Redesigning a minibinder for a sunflower protein

The target is a reverse transcriptase zinc-binding domain-containing protein from Helianthus annuus, possibly a single domain of it: MCLLCGEYEETSEHLFVGCHFAQTVWLVIEQWCKIPSMFAFSLRDILDHHNMIHGCKKKKKVFNAIAQVVLWSIWRMRNEVLYGRGSPNISKVIEEAKNMAYHWIKNRSRSLHWTWEEWCTFSMAM

The starting design is an 85-residue minibinder: MSEEEKEIKELERLLKYVRRQEKQMGKDAKKVLKLMENKKKDDPEAKKISKVLKKAMKDMKKVFKSMKKDLKEDIKELKKKLKKR

Predicted starting complex, target first:
Amino acid sequence: MCLLCGEYEETSEHLFVGCHFAQTVWLVIEQWCKIPSMFAFSLRDILDHHNMIHGCKKKKKVFNAIAQVVLWSIWRMRNEVLYGRGSPNISKVIEEAKNMAYHWIKNRSRSLHWTWEEWCTFSMAM
Amino acid sequence: MSEEEKEIKELERLLKYVRRQEKQMGKDAKKVLKLMENKKKDDPEAKKISKVLKKAMKDMKKVFKSMKKDLKEDIKELKKKLKKR
Repeated sequence: MCLLCGEYEETSEHLFVGCHFAQTVWLVIEQWCKIPSMFAFSLRDILDHHNMIHGCKKKKKVFNAIAQVVLWSIWRMRNEVLYGRGSPNISKVIEEAKNMAYHWIKNRSRSLHWTWEEWCTFSMAM
Repeated sequence: MSEEEKEIKELERLLKYVRRQEKQMGKDAKKVLKLMENKKKDDPEAKKISKVLKKAMKDMKKVFKSMKKDLKEDIKELKKKLKKR
């Protein structure tokens, strides 16, 4: 039984993609990043999706970093629930993912002085 | 210290953090798998759950590997720009 949604058997495809919890996380991330909804069926589809993003190489690399961190954050939440250190919390996953991805991407390029406010609204120039 | 040197240090700190998290997650996953192995004696469903968990661990290892690779490339690129300055 999936620890995040409690509705279906946990599989790798369910945990990261098919689960209601995961789908809600990805919906919020997609809306934040201002990209069309992903039609992903597997972890590989998510990891490869940056190749389908319209825009420059920089925008694709930004989404790639975000997607990797979100996958990691979903896994962390699942483990925290497993060890009794918390309950499923979508807002916590989103906040952790945004924080870690911001730190990574902010330090990637000196010429990109994005503020936290710009990042949170995804309004920075790319 | 220059702005580029600060950025390099922050990314190196992040890479170290990712490596530490990968190691900790591996240790935690091993504990869960041992618990499921003990329960397999009682139930075929425990075998199925253990198999799913092993697959998810392999998938997360791919995610960590990808993150480390991309961070190392970012650090290398920043160091290259610093030398050209």

The binder lays two helices across a mostly helical face of the target. That face offers the aromatic rings of Trp72, Trp75, Tyr83 and Trp104, polar groups such as Gln68 and Asn107, and charges at Glu9, Arg108 and Arg110. None of these binders has been made or tested, and every structure and outcome is computed.

Each candidate is built from the incumbent, the best design so far, and compared with it. All substitutions are in the binder.

1. Q: What follows from Leu14→Val + Leu78→Ser? Leu14, in the first helix, packs against the target's Met100, His103 and Trp104, while Leu78, in the second, only grazes its Asn107 and Arg108. A: The candidate scores far below the starting design, and no reliable binding pose emerges. The shorter valine may underfill a hydrophobic patch, though serine could also weaken the second helix.

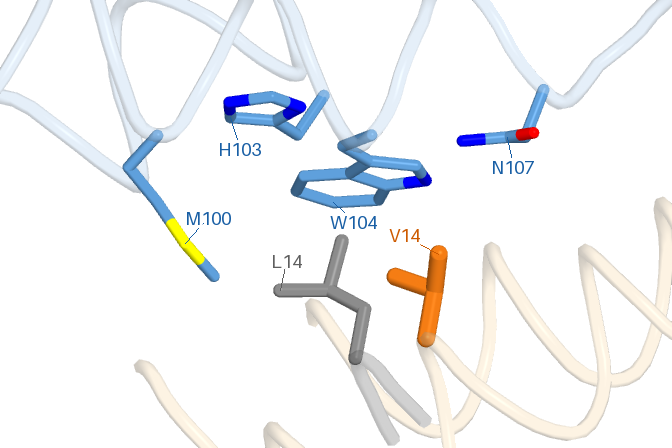
Binder Leu14→Val near target Met100, His103, Trp104 and Asn107, with the old side chain gray, the new one orange and target residues blue. The close-ups each come from a single predicted structure, whose polar contacts are dashed; the text follows the consensus of the predictions, so the two can differ.

2. Q: How does Glu4→Asp + Met67→Phe fare? Glu4 forms a salt bridge with the target's Arg110. Met67, in the second helix, rests on the target's Gln68 and Trp104 and hydrogen-bonds to Gln68 through a backbone atom. A: Predicted affinity decreases, and the binder's placement is uncertain. A rigid ring may fit poorly where flexible methionine lies, or aspartate may fall short of the arginine.

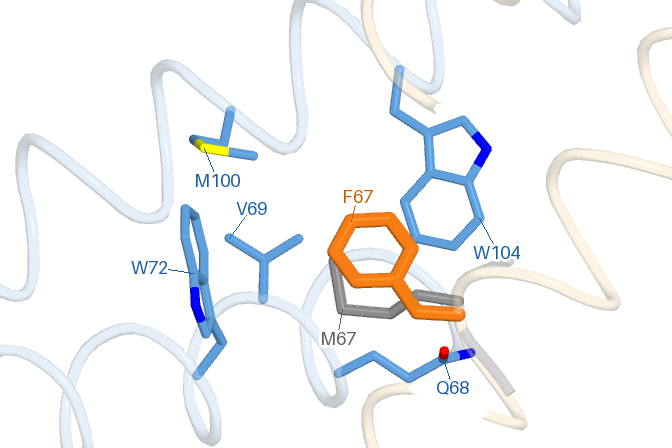
Binder Met67→Phe beside target Gln68, Trp72 and Trp104.

3. Q: What is the effect of Leu11→Tyr + Asp28→Tyr + Val52→Thr? Leu11 lies against the target's Trp104 and Asn107, Asp28 against its Tyr83, and Val52 against its loop residue Thr11. A: The calculation strongly disfavors the set and gives no dependable pose. Two large rings could crowd the interface, but no single substitution can be blamed.

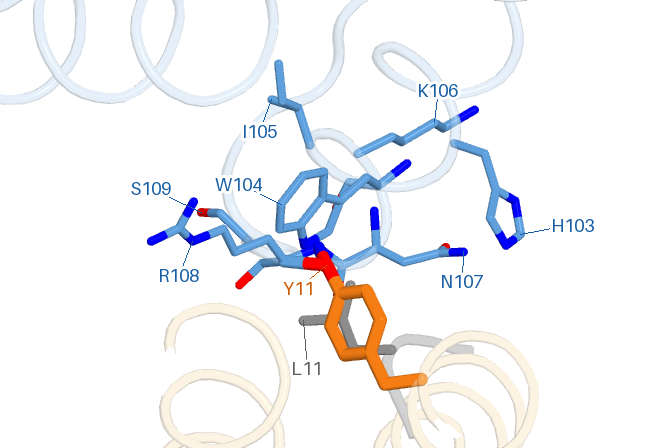
Binder Leu11→Tyr among target His103, Trp104, Asn107 and Arg108.

4. Q: Where does Leu14→Phe + Val32→Ala + Met60→Phe stand? Leu14 occupies the target's Met100 and Trp104 patch, Val32 touches its Leu82 and Tyr83, and Met60 sits among its Phe16, Trp72 and Trp75. A: It scores far below the incumbent, without a trustworthy pose. Phenylalanine may be too bulky and stiff at either site. Both a smaller and a larger residue at binder position 14 now appear in losing candidates, which suggests a close fit for leucine.

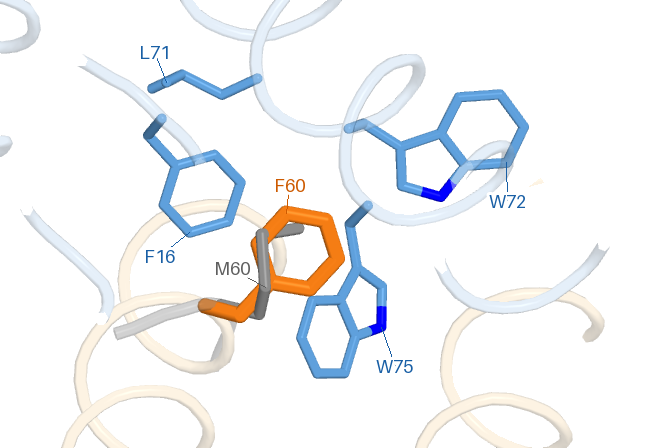
Binder Met60→Phe among target Phe16, Leu71, Trp72 and Trp75.

5. Q: What does Val52→Asn do alone? Val52, in the second helix, packs against the target's Thr11. A: Predicted affinity increases, and this candidate becomes the incumbent. Asn52 keeps that contact, adds one with the target's Glu10 and hydrogen-bonds to its Glu9. An amide probably suits this polar, acidic loop because it can donate hydrogen bonds, which valine's side chain cannot.

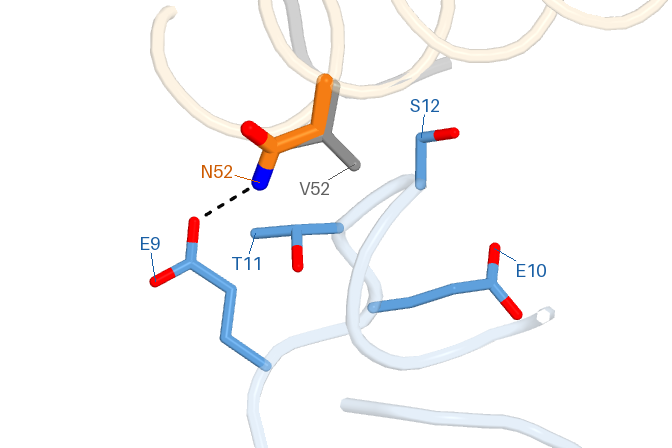
Binder Val52→Asn beside target Glu9, Glu10, Thr11 and Ser12.

6. Q: How does Leu11→Gly + Leu78→Ile compare? Leu11 covers the target's Trp104 and Asn107, and Leu78 lies at the fringe of the interface. A: Predicted affinity decreases sharply, and the model finds no convincing pose. Glycine is the likelier cause, since it removes the side chain from the tryptophan and tends to destabilize helices.

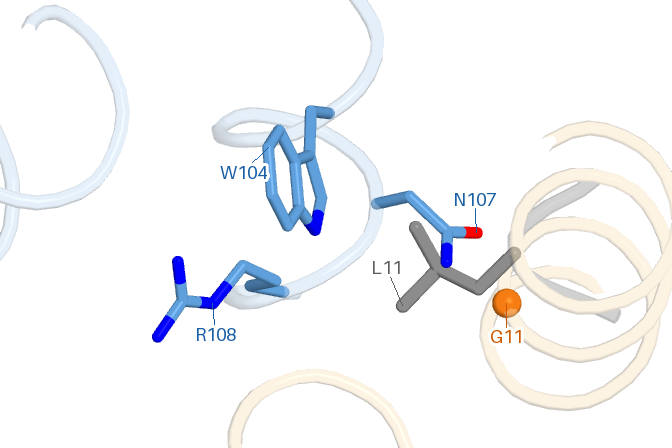
Binder Leu11→Gly near target Trp104, Asn107 and Arg108.

7. Q: What comes of Glu10→Lys + Asp74→Glu? In the starting model, the binder's Glu10 hydrogen-bonds to the target's His103 and touches its Asn107. Asp74 hydrogen-bonds to the target's Trp104 and forms a salt bridge with its Arg108. A: The pair is heavily disfavored, and its pose is unresolved. Lysine brings positive charge toward a basic region, while the longer glutamate may misplace a carboxylate that serves two partners. Either could account for the loss.

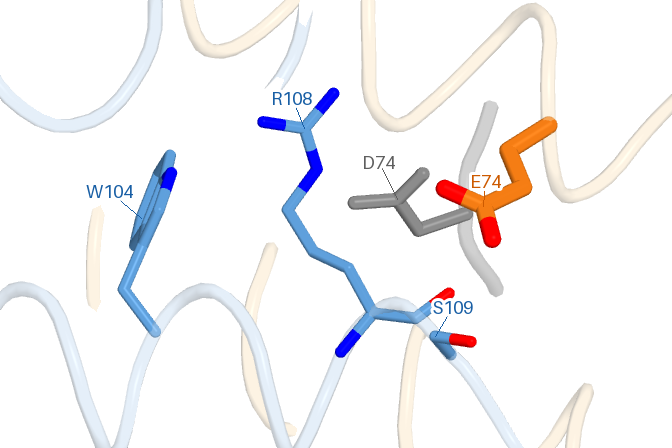
Binder Asp74→Glu near target Trp104, Arg108 and Ser109.

8. Q: What happens with Asp28→Glu + Met67→Leu? Asp28 rests on the target's Tyr83, and Met67 on its Gln68 and Trp104. A: This candidate scores far below the incumbent. Glu28 adds a hydrogen bond to the target's Asn79. Leu67 keeps the backbone hydrogen bond and the tryptophan contact but no longer packs on Gln68. Such small changes hardly explain the drop, although losses with both phenylalanine and leucine hint that this site prefers an unbranched, flexible chain.

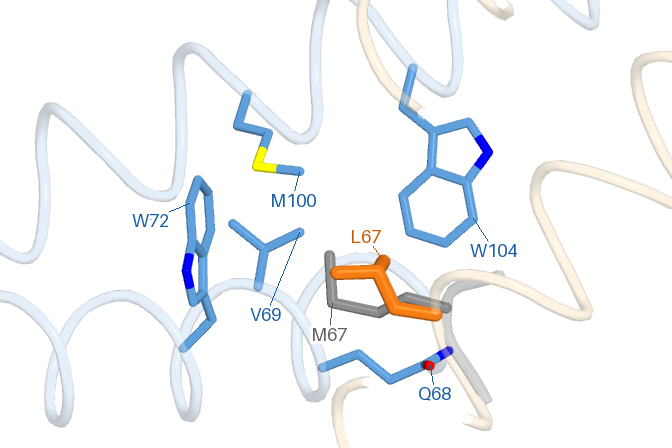
Binder Met67→Leu beside target Gln68, Trp72 and Trp104.

9. Q: How does the calculation treat Tyr17→Glu + Leu71→Phe? Tyr17 packs against the target's Trp72 and Met100 and hydrogen-bonds to its Arg76. The binder's Leu71 touches the target's Trp104. A: The pair is disfavored. Glu17 forms a salt bridge with Arg76 but gives up Met100, which Phe71 now reaches. The binder's Ala56 and Met60 also lose contact with the target's Trp75 and Trp72, respectively. A charge pair may be poor compensation for an aromatic ring on this hydrophobic surface.

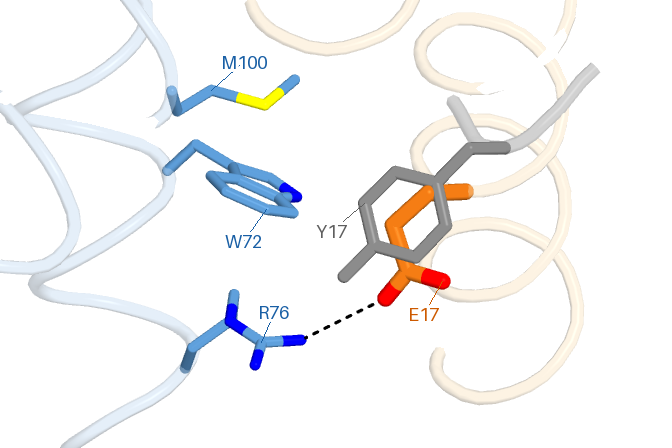
Binder Tyr17→Glu near target Trp72, Arg76 and Met100.

10. Q: What results from Val32→Gln + Phe64→Tyr? In the incumbent, Val32 just brushes the target's Tyr83, and Phe64 packs against its Trp72. A: Predicted affinity increases greatly, and both substitutions are kept. Gln32 reaches the target's Leu82, while Tyr64 stays on Trp72. At the target's Glu9, a salt bridge from binder Lys48 replaces the hydrogen bond from Asn52. Glutamine's longer reach and tyrosine's added hydroxyl may each help, but the contacts do not account for so large a gain.

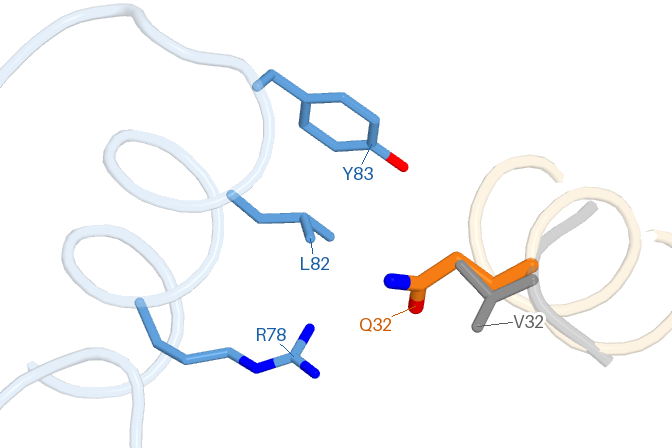
Binder Val32→Gln beside target Arg78, Leu82 and Tyr83.

11. Q: What is the outcome of Asp28→Leu + Asp70→Asn? Asp28 lies on the target's Tyr83. Asp70 hydrogen-bonds to the target's Asn64 and Gln68 and touches its Trp104. A: The candidate scores above the incumbent and replaces it. Leu28 packs against the target's Asn79 and Tyr83, with a backbone hydrogen bond to the latter, and the binder's Met25 gains contacts with target Arg76 and Asn79. Asn70 loses only the bond to Asn64. A medium-sized aliphatic chain plausibly suits the tyrosine ring better than a carboxylate does, though the two substitutions are not separated.

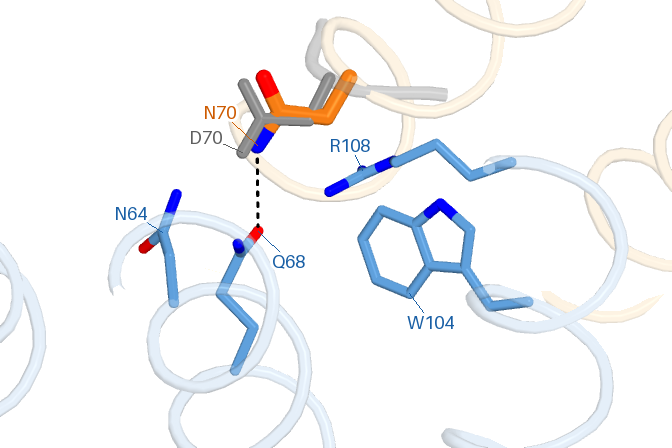
Binder Asp70→Asn among target Asn64, Gln68, Trp104 and Arg108.

12. Q: What does Lys48→Arg + Asn70→Glu bring? Lys48 touches the target's Glu9, and Asn70 contacts its Gln68 and Trp104. A: Predicted affinity is about the same, so the incumbent stays. Arg48 forms a salt bridge with Glu9, and Glu70 adds one with the target's Arg108, along with a hydrogen bond to its Asn64. Such charge pairs may only repay the cost of shedding water.

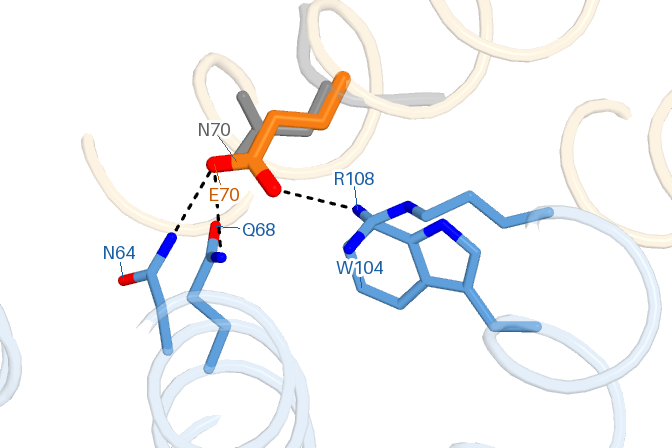
Binder Asn70→Glu among target Asn64, Gln68, Trp104 and Arg108.

13. Q: How does Glu7→Ser + Leu71→Phe + Lys81→Leu perform? Glu7 touches the target's Asn107 and forms a salt bridge with its Arg110. The binder's Leu71 rests on target Trp104, and Lys81 sits close to the like-charged Arg110. A: The calculation favors the trio, and all three are carried forward. Ser7 trades the salt bridge for a hydrogen bond to Asn107, Phe71 spans the target's Met100 and Trp104, and Leu81 makes no lasting contact. Fuller packing and relief of repulsion may both contribute. Phe71 also appears in candidate 9, which points toward Tyr17→Glu as the trouble there.

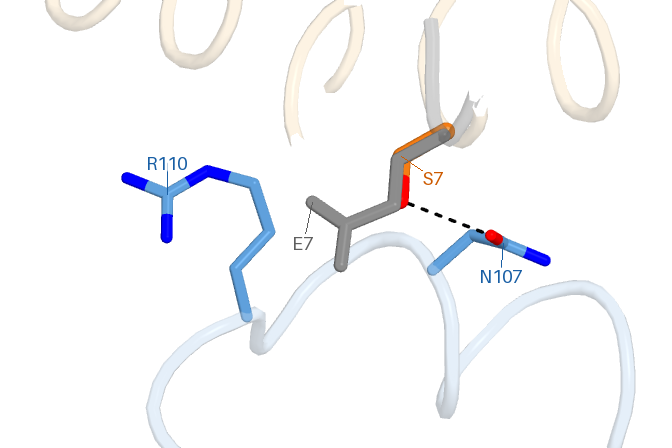
Binder Glu7→Ser near target Asn107 and Arg110.

14. Q: What follows from Glu10→Asn + Ser66→Glu? The binder's Glu10 now packs against the target's Asn107, and Ser66 hydrogen-bonds to its Gln68. A: The candidate scores about level with the incumbent and is not kept. Asn10 gains a hydrogen bond to Asn107, while both Glu66 and the backbone of binder Met67 lack their bonds to Gln68. The changes may cancel, or each may matter little.

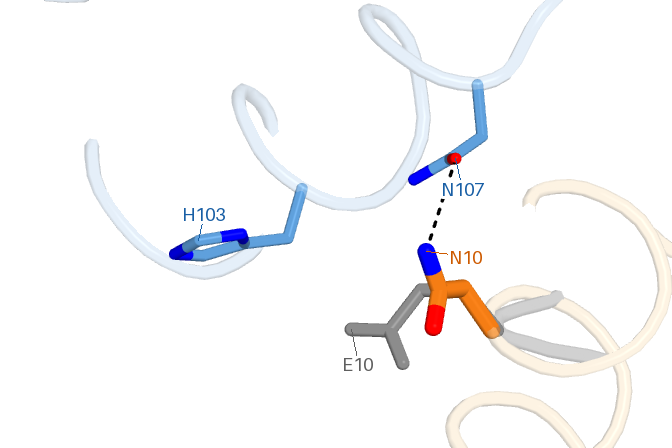
Binder Glu10→Asn near target His103 and Asn107.

15. Q: What does Glu4→Tyr do alone? Glu4, near the start of the first helix, has no persistent target contact in the incumbent. A: Predicted affinity hardly moves, and the glutamate stays. Tyr4 reaches the target's Leu112, but this contact is probably too peripheral to matter.

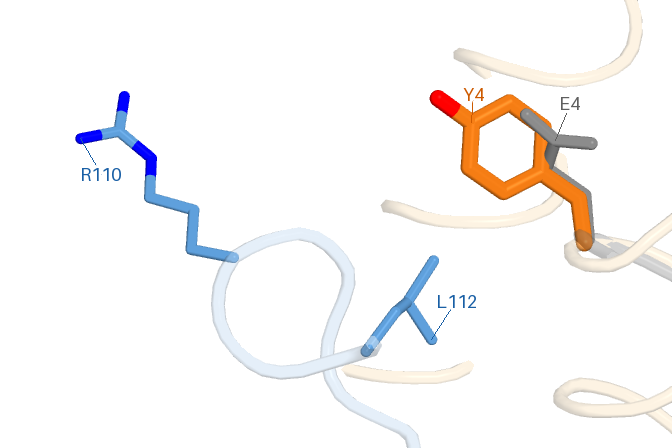
Binder Glu4→Tyr near target Arg110 and Leu112.

16. Q: How does Leu81→Tyr fare? Leu81, near the end of the second helix, makes no regular contact with the target. A: The calculation has no clear preference, so leucine remains. Tyr81 packs against the target's Arg110. Aromatic rings often pair well with arginine, but this one likely stays too exposed to add much.

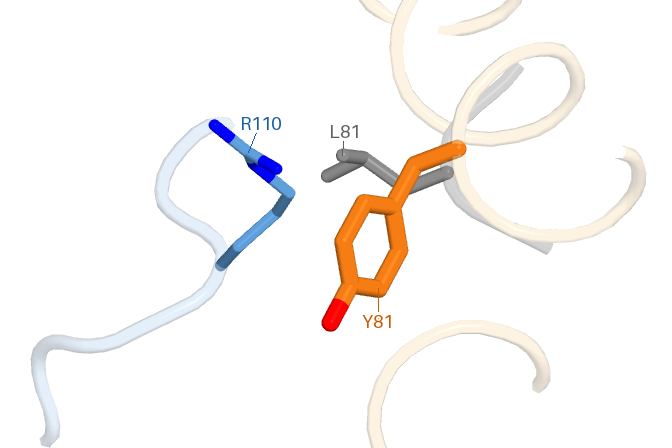
Binder Leu81→Tyr beside target Arg110.

17. Q: What comes of Leu28→Ile + Val63→Ala + Leu78→Met? Leu28 contacts the target's Asn79, Tyr83 and Arg85. Val63 packs against its Leu43, Leu47, Gln68 and Leu71, and Leu78 skims its Asn107. A: The result is roughly a tie, and the incumbent stands. Ile28 exchanges Arg85 for the target's Leu82, Ala63 keeps only Leu43 and Leu47, and Met78 touches target Ser109. The binder's Met60 gains contacts with target Leu71 and Trp72, perhaps making up for the smaller alanine.

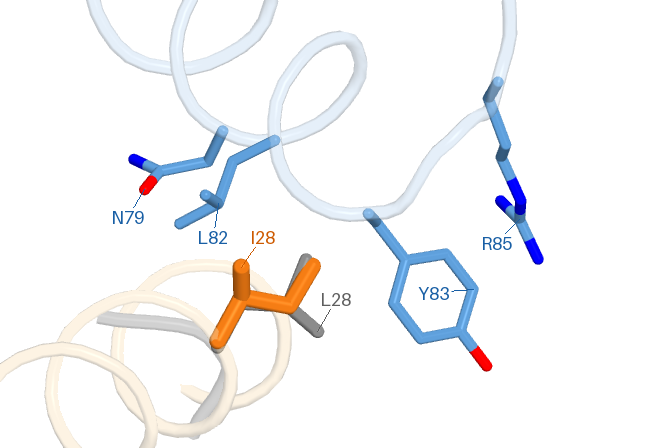
Binder Leu28→Ile among target Asn79, Leu82, Tyr83 and Arg85.

18. Q: What is the effect of Ser66→Ala + Leu81→Ile? Ser66 hydrogen-bonds to the target's Gln68, and Leu81 stays clear of the target. A: Predicted affinity is essentially unchanged, and neither substitution is kept. Ala66 only brushes Gln68, binder Met67 again loses its backbone bond, and Ile81 grazes the target's Ser109. Together with candidate 14, this suggests that the serine's hydrogen bond is dispensable.

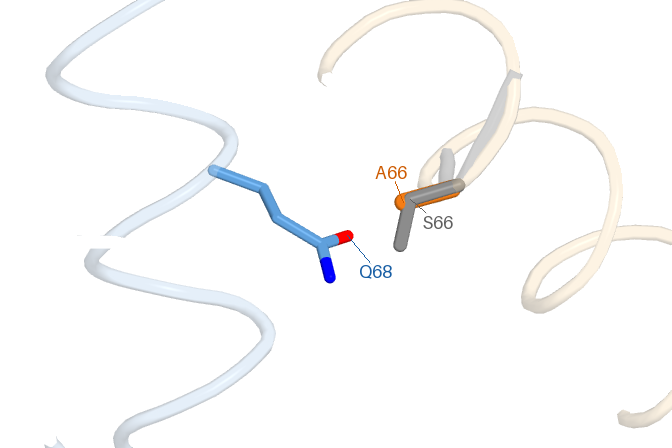
Binder Ser66→Ala beside target Gln68.

19. Q: Where does Leu11→Pro + Lys62→Phe + Leu81→Ser stand? Leu11 packs against the target's Trp104 and Asn107, Lys62 lies near its like-charged Arg44, and Leu81 has no stable partner. A: It scores below the incumbent and is set aside. Phe62 packs on the target's Arg44 and Leu47, and Ser81 hydrogen-bonds to its Arg110. However, Pro11 loses Trp104, and binder Ser7 loses Asn107. Proline probably distorts the first helix, and all three replacements tried for Leu11 belong to losing candidates.

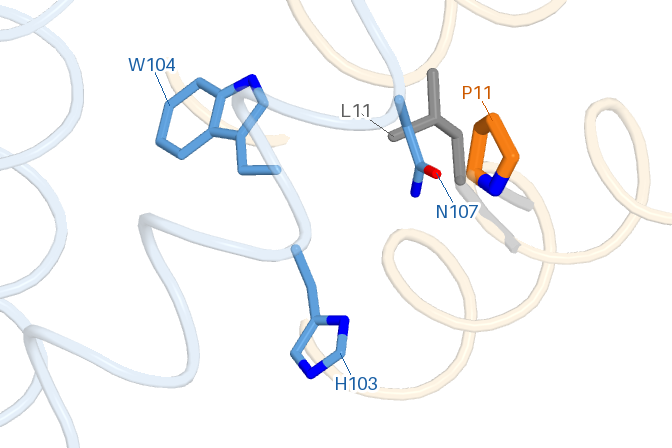
Binder Leu11→Pro near target His103, Trp104 and Asn107.

The best design overall is candidate 13: MSEEEKSIKELERLLKYVRRQEKQMGKLAKKQLKLMENKKKDDPEAKKISKNLKKAMKDMKKVYKSMKKNFKEDIKELKKLLKKR

It carries Glu7→Ser + Asp28→Leu + Val32→Gln + Val52→Asn + Phe64→Tyr + Asp70→Asn + Leu71→Phe + Lys81→Leu. It scores far above the starting design, and its interface is predicted with confidence.

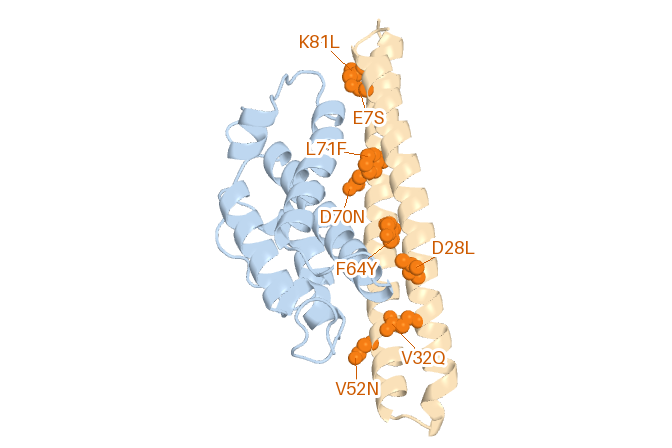
The final complex, with the target pale blue, the binder pale orange and the side chains that differ from the start as orange spheres.

The predictions favor a binder that covers the target's tryptophans with well-fitted side chains. Binder Leu11, Leu14 and Phe71 lie on target Trp104, with Asp74 bonding to both that ring and Arg108. Binder Tyr17, Tyr64 and Met67 meet target Trp72, while Met25 and Met60 meet Trp75. Near the target's Tyr83, the calculation favors designs with leucine or isoleucine at binder position 28 and glutamine at 32. Small neutral polar residues suit the edges: Ser7 beside the target's Asn107, and Asn52 beside its acidic loop, the only gain traced to a single substitution.

Binder positions 4, 66 and 81 appear fairly tolerant in the later designs, and extra salt bridges or peripheral rings bring little predicted benefit. The calculation disfavors candidates that resize Leu11 or Leu14, put glycine or proline in the first helix, replace Met60 or Met67, exchange Tyr17 for an acid, or combine lysine at binder position 10 with a longer acid at 74. Each of these warnings rests on substitutions made in combination, so the share of any one remains uncertain.